The starting design was an 87-residue helical minibinder, modelled against the strands and neighbouring loops of a DUF2808 domain-containing protein from Cyanophyceae.

Target sequence: MKKLIHAVALTLTVASLSSAAYGSTTMKTSRFPEIVGAVQFPEKKAKVVRHSFQLKIPQDSRALSQMTIAVPQGLTVRNDINLSDQSGQKIAANITVNDRTITIAFPQQVVPGTELNIDLNRVLISGTSNAWLYPVSVRLVGLNADIPVGVFRLRIY

Starting design: SNKDVQKLFFFMRRTGYPPGGSELIQQYILIEEGNPYDKELIREKSKEFAKNAPKKNIEAMLRLLEKSSNPDAQEAAKELKKAVAQQ

Folding the sequences together gives this model.
């Protein structure tokens, strides 16, 4: 029985992958999508704004199949949402906005290494708060859970 | 379970999602599904969560971990308790 070493240069062919001793340290871990940033346009007090979010899917993450974003009270989000990658290429998605939940399903999985840009256009601000917090969960290929990844956090102007 | 995870994530909403919470939940999910997980990350995020999270969030996280029959989840609970004791 061969055991894999968690190392920077893991090689496994019929004979060429590095074997790992069972229980040895490994540099390979399952990583999850990460919140990169959130910004409001314009960056000032306004009633109608764009909220722009960035989510990184690390190279050693599983592919992204779905994202769910919860909308805080005091905001109204329209189904006017654009998704693109780091090159500006549009990413196809089936988007539903129901009540305070944005559900984004990807008919083609978003591959690891992608930095996803999500624009919520024409967000109406009707309330007051110390910060706008959008909680985010994902579904990844091969995992059977809605996985919390954090919040998109915007300062109040 | 997935239901318990979502309850905890929702519960943390009231406290602004303390740092380290999502990462601990992510490692719990890996443990419960029998996937490789990161013990060092659990230690690191336990310290961060213990430092920043309200007591009720810590108790809810411990209940999630301690409810599991998986020994690795029980070890993760011990790491969080250790981090809390060091505050």
């Amino acid at each position: 029985m061969k055991k894999l070493i968690h190392a920077v240069a893991l090689t496994l062919t019929v004979a060429s992958l590095s074997s790992a001793a069972y229980g040895s340290t490994t540099m390979k871990t399952s990583r999850f999508p990460e919140i990169v940033g959130a910004v409001q346009f314009p960056e000032k007090k306004a009633k109608v704004v764009r909220h722009s979010f960035q989510l990184k899917i690390p190279q050693d993450s599983r592919a992204l199949s779905q994202m769910t974003i919860a909308v805080p009270q005091g905001l109204t989000v329209r189904n006017d949402i654009n998704l693109s990658d780091q090159s500006g290429q549009k990413i196809a998605a089936n988007i539903t906005v129901n009540d305070r939940t944005i559900t984004i399903a990807f008919p083609q999985q978003v591959v690891p290494g992608t930095e996803l840009n999500i624009d919520l256009n024409r967000v109406l601000i009707s309330g007051t708060s110390n910060a706008w917090l959008y909680p985010v969960s994902v579904r990844l290929v091969g995992l059977n859970a809605d996985i919390p990844v954090g919040v998109f956090r915007l300062r109040i102007y | 379970s997935n239901k318990d995870v979502q309850k905890l994530f929702f519960f943390m909403r009231r406290t602004g999602y303390p740092p380290g919470g999502s990462e601990l939940i992510q490692q719990y999910i890996l443990i419960e599904e029998g996937n490789p997980y990161d013990k060092e990350l659990i230690r690191e995020k336990s310290k961060e969560f213990a430092k920043n999270a309200p007591k009720k969030n810590i108790e809810a996280m411990l209940r999630l971990l301690e409810k599991s029959s998986n020994p690795d989840a029980q070890e993760a609970a011990k790491e969080l308790k250790k981090a809390v004791a060091q505050q």

All structures and outcomes here were computed rather than measured, and real binding may differ.

The binder's first two helices formed most of the interface. On helix 1, Asn2 and Gln6 hydrogen-bonded to the backbone of target Asp146, while Val5 and Phe9 met target Pro148. In the following loop, Tyr17 rested against target Pro135 and Val151. Helix 2 laid Ser22, Ile25, Ile29 and Leu30 along a mostly nonpolar surface, with Gln26 and Glu33 hydrogen-bonding to the target backbone at Pro148 and Asn144, respectively. Mutations always refer to the binder, and target residues are marked as such.

## Mutant 1: positions 2 and 5

With p.Asn2Leu + p.Val5Met in helix 1, predicted binding was far weaker than for the starting design. No reliable placement on the target emerged. Leucine cannot make asparagine's side-chain hydrogen bonds, and methionine may have crowded target Pro148, but the two effects were not separated.

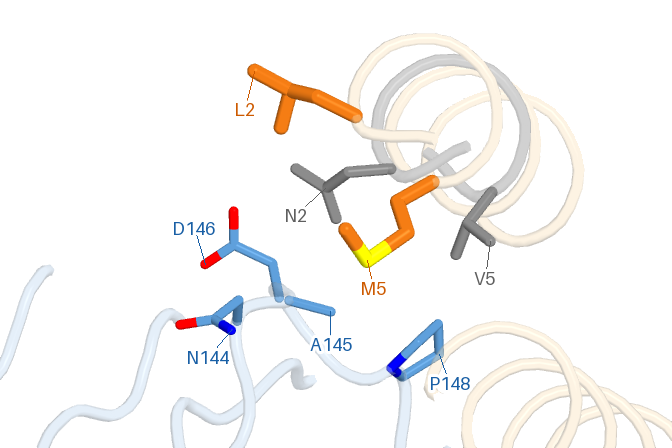
Mutant p.Asn2Leu + p.Val5Met laid onto the earlier pose, with old side chains gray, new ones orange, and target Asn144, Ala145, Asp146 and Pro148 blue. Dashes in these pictures mark polar contacts in a single prediction; the discussion ignores those that don't recur across predictions.

## Mutant 2: position 35

The mutation p.Asn35Glu was favored by the calculation and was carried forward. In the loop after helix 2, a hydrogen bond to target Arg62 became a salt bridge. Pairing a negative carboxylate with the positive arginine probably explains the gain.

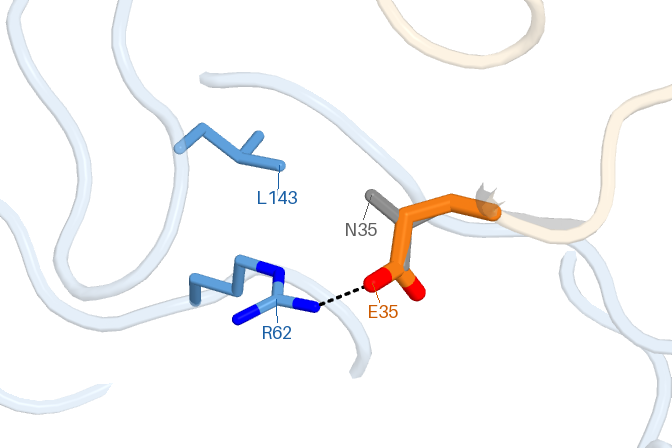
Mutation p.Asn35Glu near target Arg62 and Leu143, with the old binder laid onto the new pose.

## Mutant 3: positions 30 and 72

The pair p.Leu30Met + p.Asp72Tyr came out far behind the best design so far in the prediction. Met30 in helix 2 still touched target Phe32 and also reached target Leu143, but Asn2 lost its hydrogen bonds to target Asp146 and Val5 left target Pro148. Position 72, in helix 5, made no lasting target contact before or after. Either mutation could have unsettled helix 1 indirectly.

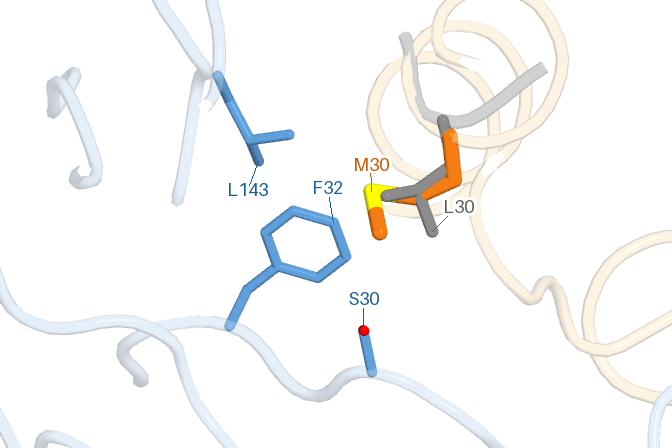
Mutation p.Leu30Met beside target Ser30, Phe32 and Leu143.

## Mutant 4: positions 22 and 72

Combining p.Ser22Ile + p.Asp72Phe left predicted binding about the same, and neither was kept. Serine in helix 2 had touched target Val149, and the larger isoleucine added target Pro148, while Phe72 stayed off the interface. Loss of the hydrogen bond from the backbone of Gly16 to target Arg153 may have offset the added packing.

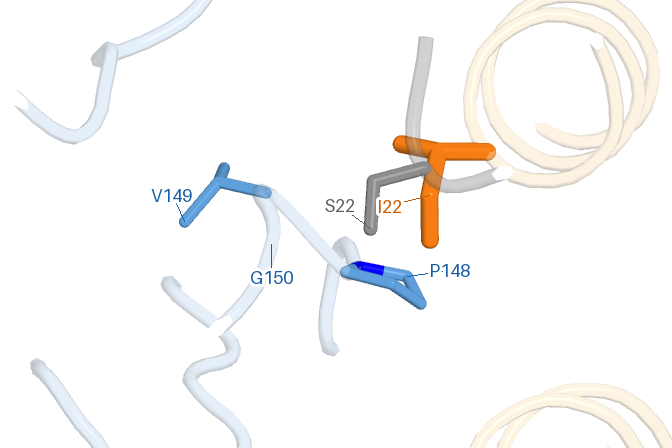
Mutation p.Ser22Ile with target Pro148, Val149 and Gly150.

## Mutant 5: position 25

On its own, p.Ile25Leu finished level with the best design so far in the prediction and was set aside. Both isomers reached from helix 2 to target Pro148, which suggests that this nonpolar contact accepted either branching pattern.

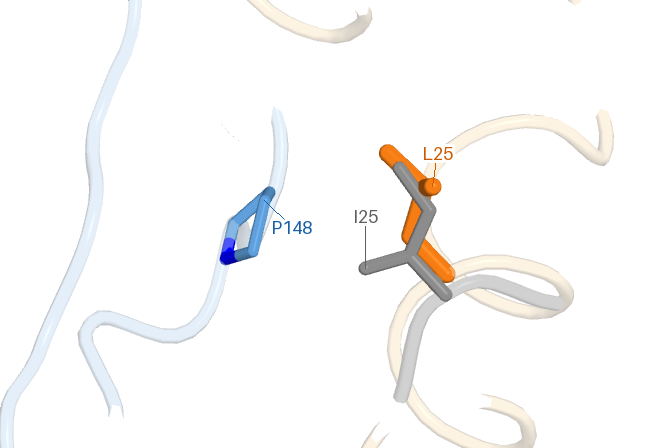
Mutation p.Ile25Leu next to target Pro148.

## Mutant 6: positions 17 and 27

The mutant p.Tyr17Glu + p.Gln27Met was predicted to bind far worse. The loop tyrosine had covered target Pro135 and Val151, whereas glutamate found no stable partner, and the binder shifted. Met27 in helix 2 only grazed target Phe32. Trading an aromatic ring for a charge beside a nonpolar patch is the likelier cause, although it was not tested alone.

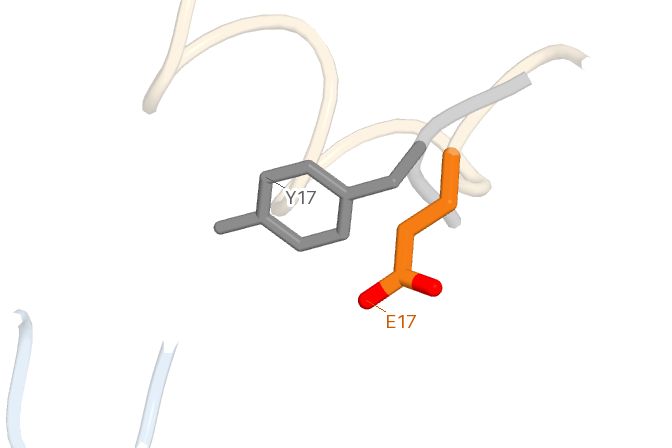
Mutation p.Tyr17Glu, with the old binder laid onto the new pose and no target residue near enough to draw.

## Mutant 7: positions 26 and 40

The calculation strongly disfavored p.Gln26Met + p.Glu40Phe and gave no dependable bound arrangement. Gln26 had leaned on target Phe32 while hydrogen-bonding to the backbone of target Pro148, and methionine lacks the amide for that double role. Glu40 in helix 3 had been outside the interface, though phenylalanine there might have disturbed the binder itself.

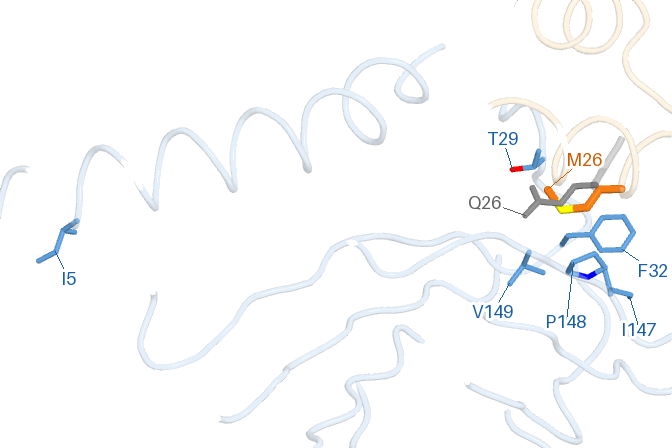
Mutation p.Gln26Met among target residues including Phe32, Ile147, Pro148 and Val149.

## Mutant 8: positions 22 and 25

Together, p.Ser22Ile + p.Ile25Leu made a better predicted binder, and both joined Glu35 in the best design so far. Ile22 spanned target Pro148, Val149 and Gly150, while Leu25 only brushed target Pro148. Gln6 also gained a hydrogen bond to target Ser137. Neither mutation had produced a gain in its earlier setting, so these neighbours, one helical turn apart, may have fitted best as a pair.

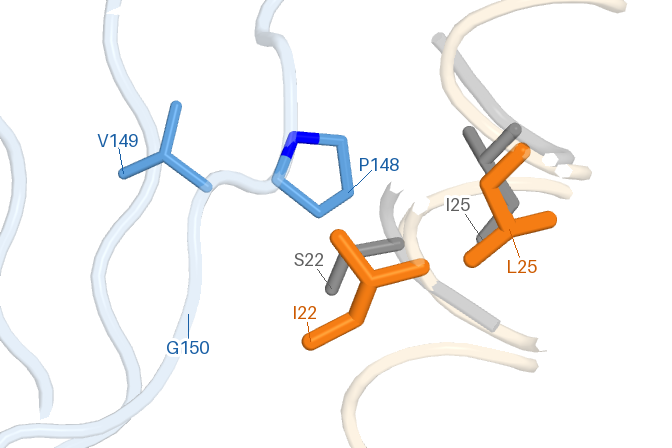
Mutations p.Ser22Ile + p.Ile25Leu beside target Pro148, Val149 and Gly150.

## Mutant 9: position 69

Predicted binding was essentially unchanged by p.Ser69Lys, which was not retained. Neither serine nor lysine at this loop position held a contact with the target, so the added charge presumably had little to act on.

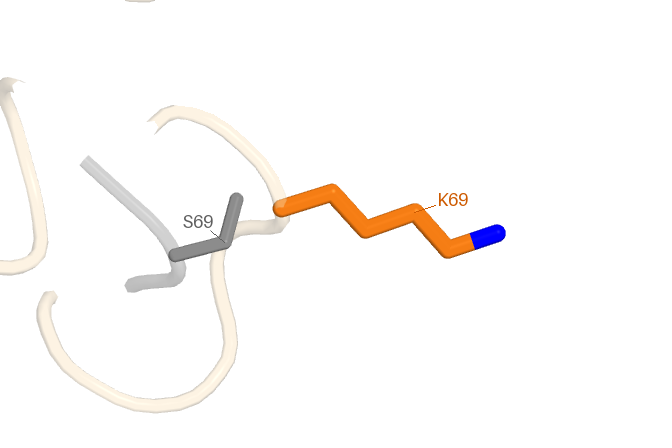
Mutation p.Ser69Lys, with no target residue close enough to show.

## Mutant 10: positions 2 and 10

The helix 1 mutant p.Asn2Gln + p.Phe10Arg was a poorer predicted binder. Gln2 still touched target Ala145 but lost the hydrogen bond to the backbone of target Asp146, perhaps because its extra methylene misplaced the amide. Arg10 gave up phenylalanine's contact with target Ala70 and made none of its own. Either mutation could have contributed.

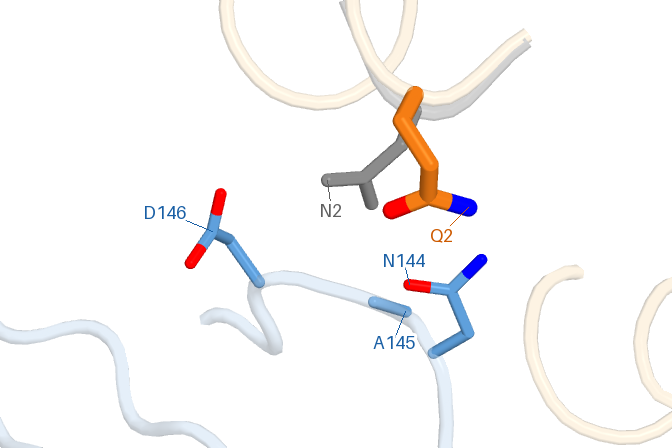
Mutation p.Asn2Gln near target Asn144, Ala145 and Asp146.

## Mutant 11: positions 2 and 33

For p.Asn2Gln + p.Glu33Arg, predicted binding was much weaker. Arg33 in helix 2 hydrogen-bonded to the target backbone at Gly142 instead of Asn144, and the binder moved. Gln2 lost contact, Val5 left target Pro148, and Gln6 lost its hydrogen bonds. The larger drop than in the previous mutant, which shared Gln2, hints that the longer, oppositely charged arginine added to the damage.

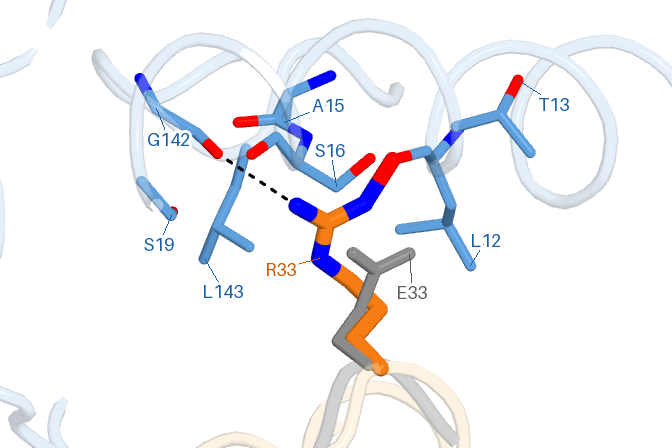
Mutation p.Glu33Arg with target residues including Gly142 and Leu143, the old binder laid onto the new pose.

## Mutant 12: positions 9 and 33

The combination p.Phe9Tyr + p.Glu33Ala came out behind in the prediction. Tyr9 in helix 1 kept the ring's contacts with target Pro135, Val136 and Pro148 and added hydrogen bonds to the target backbone at Val136 and Gly150. Ala33 no longer reached target Leu143 or Asn144. That loss may have outweighed the new bonds, or burying a hydroxyl may have carried its own cost.

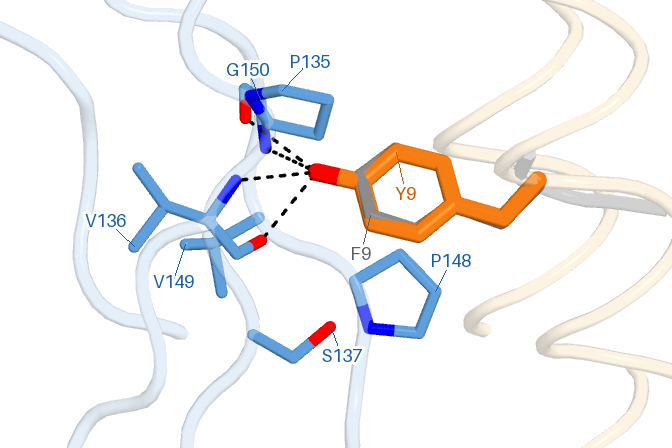
Mutation p.Phe9Tyr among target residues including Pro135, Val136, Pro148 and Gly150.

## Mutant 13: position 33

The calculation was about neutral on p.Glu33Gln, and glutamate stayed. Glutamine preserved the contacts with target Leu143 and Asn144, including the backbone hydrogen bond. Length and hydrogen bonding therefore seemed to matter more here than negative charge.

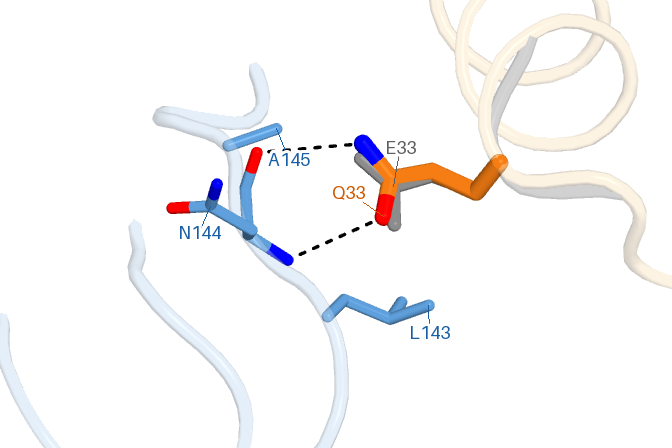
Mutation p.Glu33Gln by target Leu143, Asn144 and Ala145, with the old binder laid onto the new pose.

## Mutant 14: positions 6 and 13

With p.Gln6Met + p.Arg13Val, the design was predicted to bind better, and both helix 1 mutations were kept. Met6 exchanged glutamine's hydrogen bonds for packing against target Ser137, Asp146 and Pro148. Val13 met target Val151, whereas arginine had lain against target Pro135. The binder shifted, bringing Phe9 and Tyr17 onto target Gly150. A more continuous nonpolar face plausibly helped, though neither mutation can be credited alone.

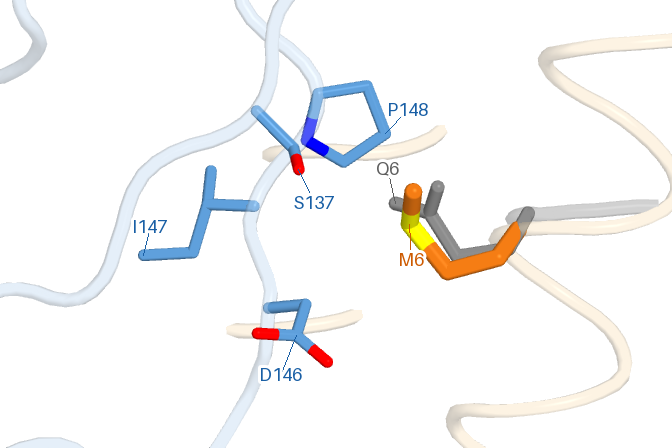
Mutation p.Gln6Met with target Ser137, Asp146, Ile147 and Pro148.

## Mutant 15: positions 10 and 17

The pair p.Phe10His + p.Tyr17Phe roughly matched the best design so far in the prediction and was not adopted. The pose shifted, and His10 in helix 1 retained target Pro135 but not target Ala70. Phe17 covered target Gly150 and Val151 as tyrosine had, suggesting that the ring mattered more than its hydroxyl.

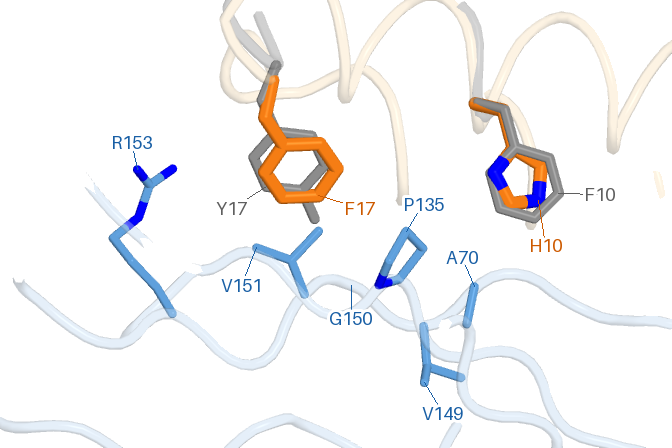
Mutations p.Phe10His + p.Tyr17Phe near target residues including Ala70, Pro135, Gly150 and Val151.

## Mutant 16: positions 10 and 22

Introducing p.Phe10His + p.Ile22Val made little difference to predicted binding, so neither was carried forward. His10 again touched only target Pro135. Val22 kept isoleucine's contacts with target Pro148 and Val149, so a smaller branched side chain apparently sufficed.

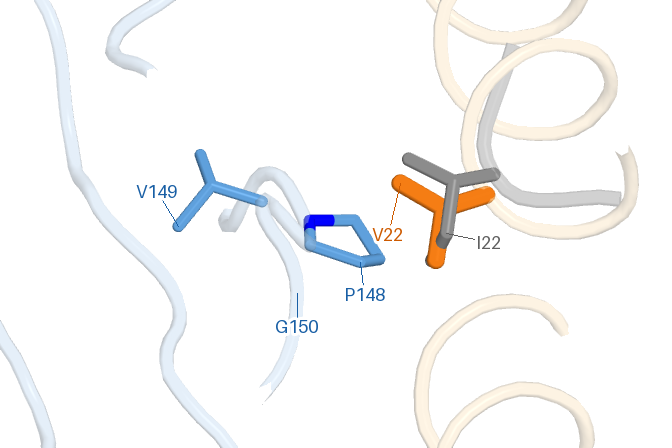
Mutation p.Ile22Val beside target Pro148, Val149 and Gly150.

## Mutant 17: positions 6 and 26

The mutant p.Met6Phe + p.Gln26Trp was a far poorer predicted binder. Both residues kept their predecessors' contacts, with Phe6 adding target Ile147 and Trp26 adding target Val149, so local contacts do not explain the result. The bulky rings may have displaced the binder: as it shifted, Phe9 lost target Val136, Phe10 lost target Ala70, and Tyr17 lost target Gly150.

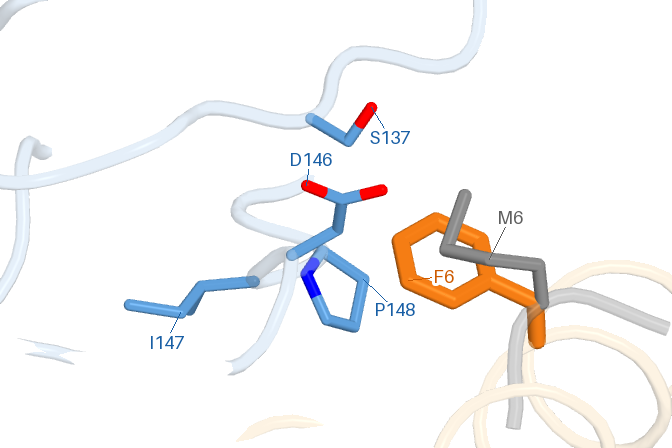
Mutation p.Met6Phe with target Ser137, Asp146, Ile147 and Pro148.

## Mutant 18: position 25

The single mutation p.Leu25Lys was heavily disfavored by the calculation, and the binder could not be placed with confidence. Leucine's light contact with target Pro148 hardly accounts for so large a drop. Lysine may have put an unpaired charge in nonpolar surroundings or disrupted packing between the binder's helices.

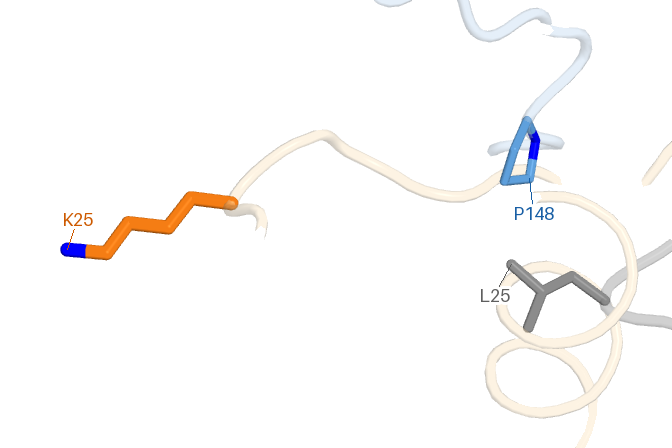
Mutant p.Leu25Lys laid onto the earlier pose, beside target Pro148.

## The best design and what the target favors

Mutant 14 was the best overall, with predicted binding far stronger than at the start and a confidently modelled interface. It carried p.Gln6Met + p.Arg13Val + p.Ser22Ile + p.Ile25Leu + p.Asn35Glu.

Final design: SNKDVMKLFFFMVRTGYPPGGIELLQQYILIEEGEPYDKELIREKSKEFAKNAPKKNIEAMLRLLEKSSNPDAQEAAKELKKAVAQQ

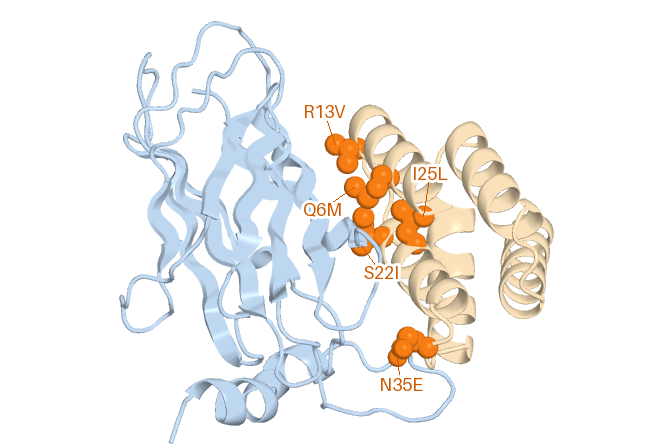
The whole final complex, with the target pale blue, the binder pale orange, and side chains that differ from the start as orange spheres.

The predictions favored a nonpolar binder face over target Pro135 and the target strand from Ile147 to Val151. It combined rings at binder positions 9, 10 and 17 with moderately sized side chains: Val5, Met6 together with Val13, and isoleucine or valine at 22 alongside Leu25. Ile29 and Leu30 extended it toward target Phe32.

Around that face, the calculation preferred polar groups of suitable reach. These were Asn2, Gln26 and glutamate or glutamine at 33, bonding to the target backbone at Asp146, Pro148 and Asn144, respectively, and Glu35, pairing with target Arg62.

The clearest thing to avoid was lysine at 25. On the less direct evidence of paired mutations, the predictions also disfavored glutamate at 17, arginine or alanine at 33, methionine at 26 or 30, replacement of Asn2, and large rings at both 6 and 26. Extra local contacts gave no assurance of stronger predicted binding when others were lost across the interface.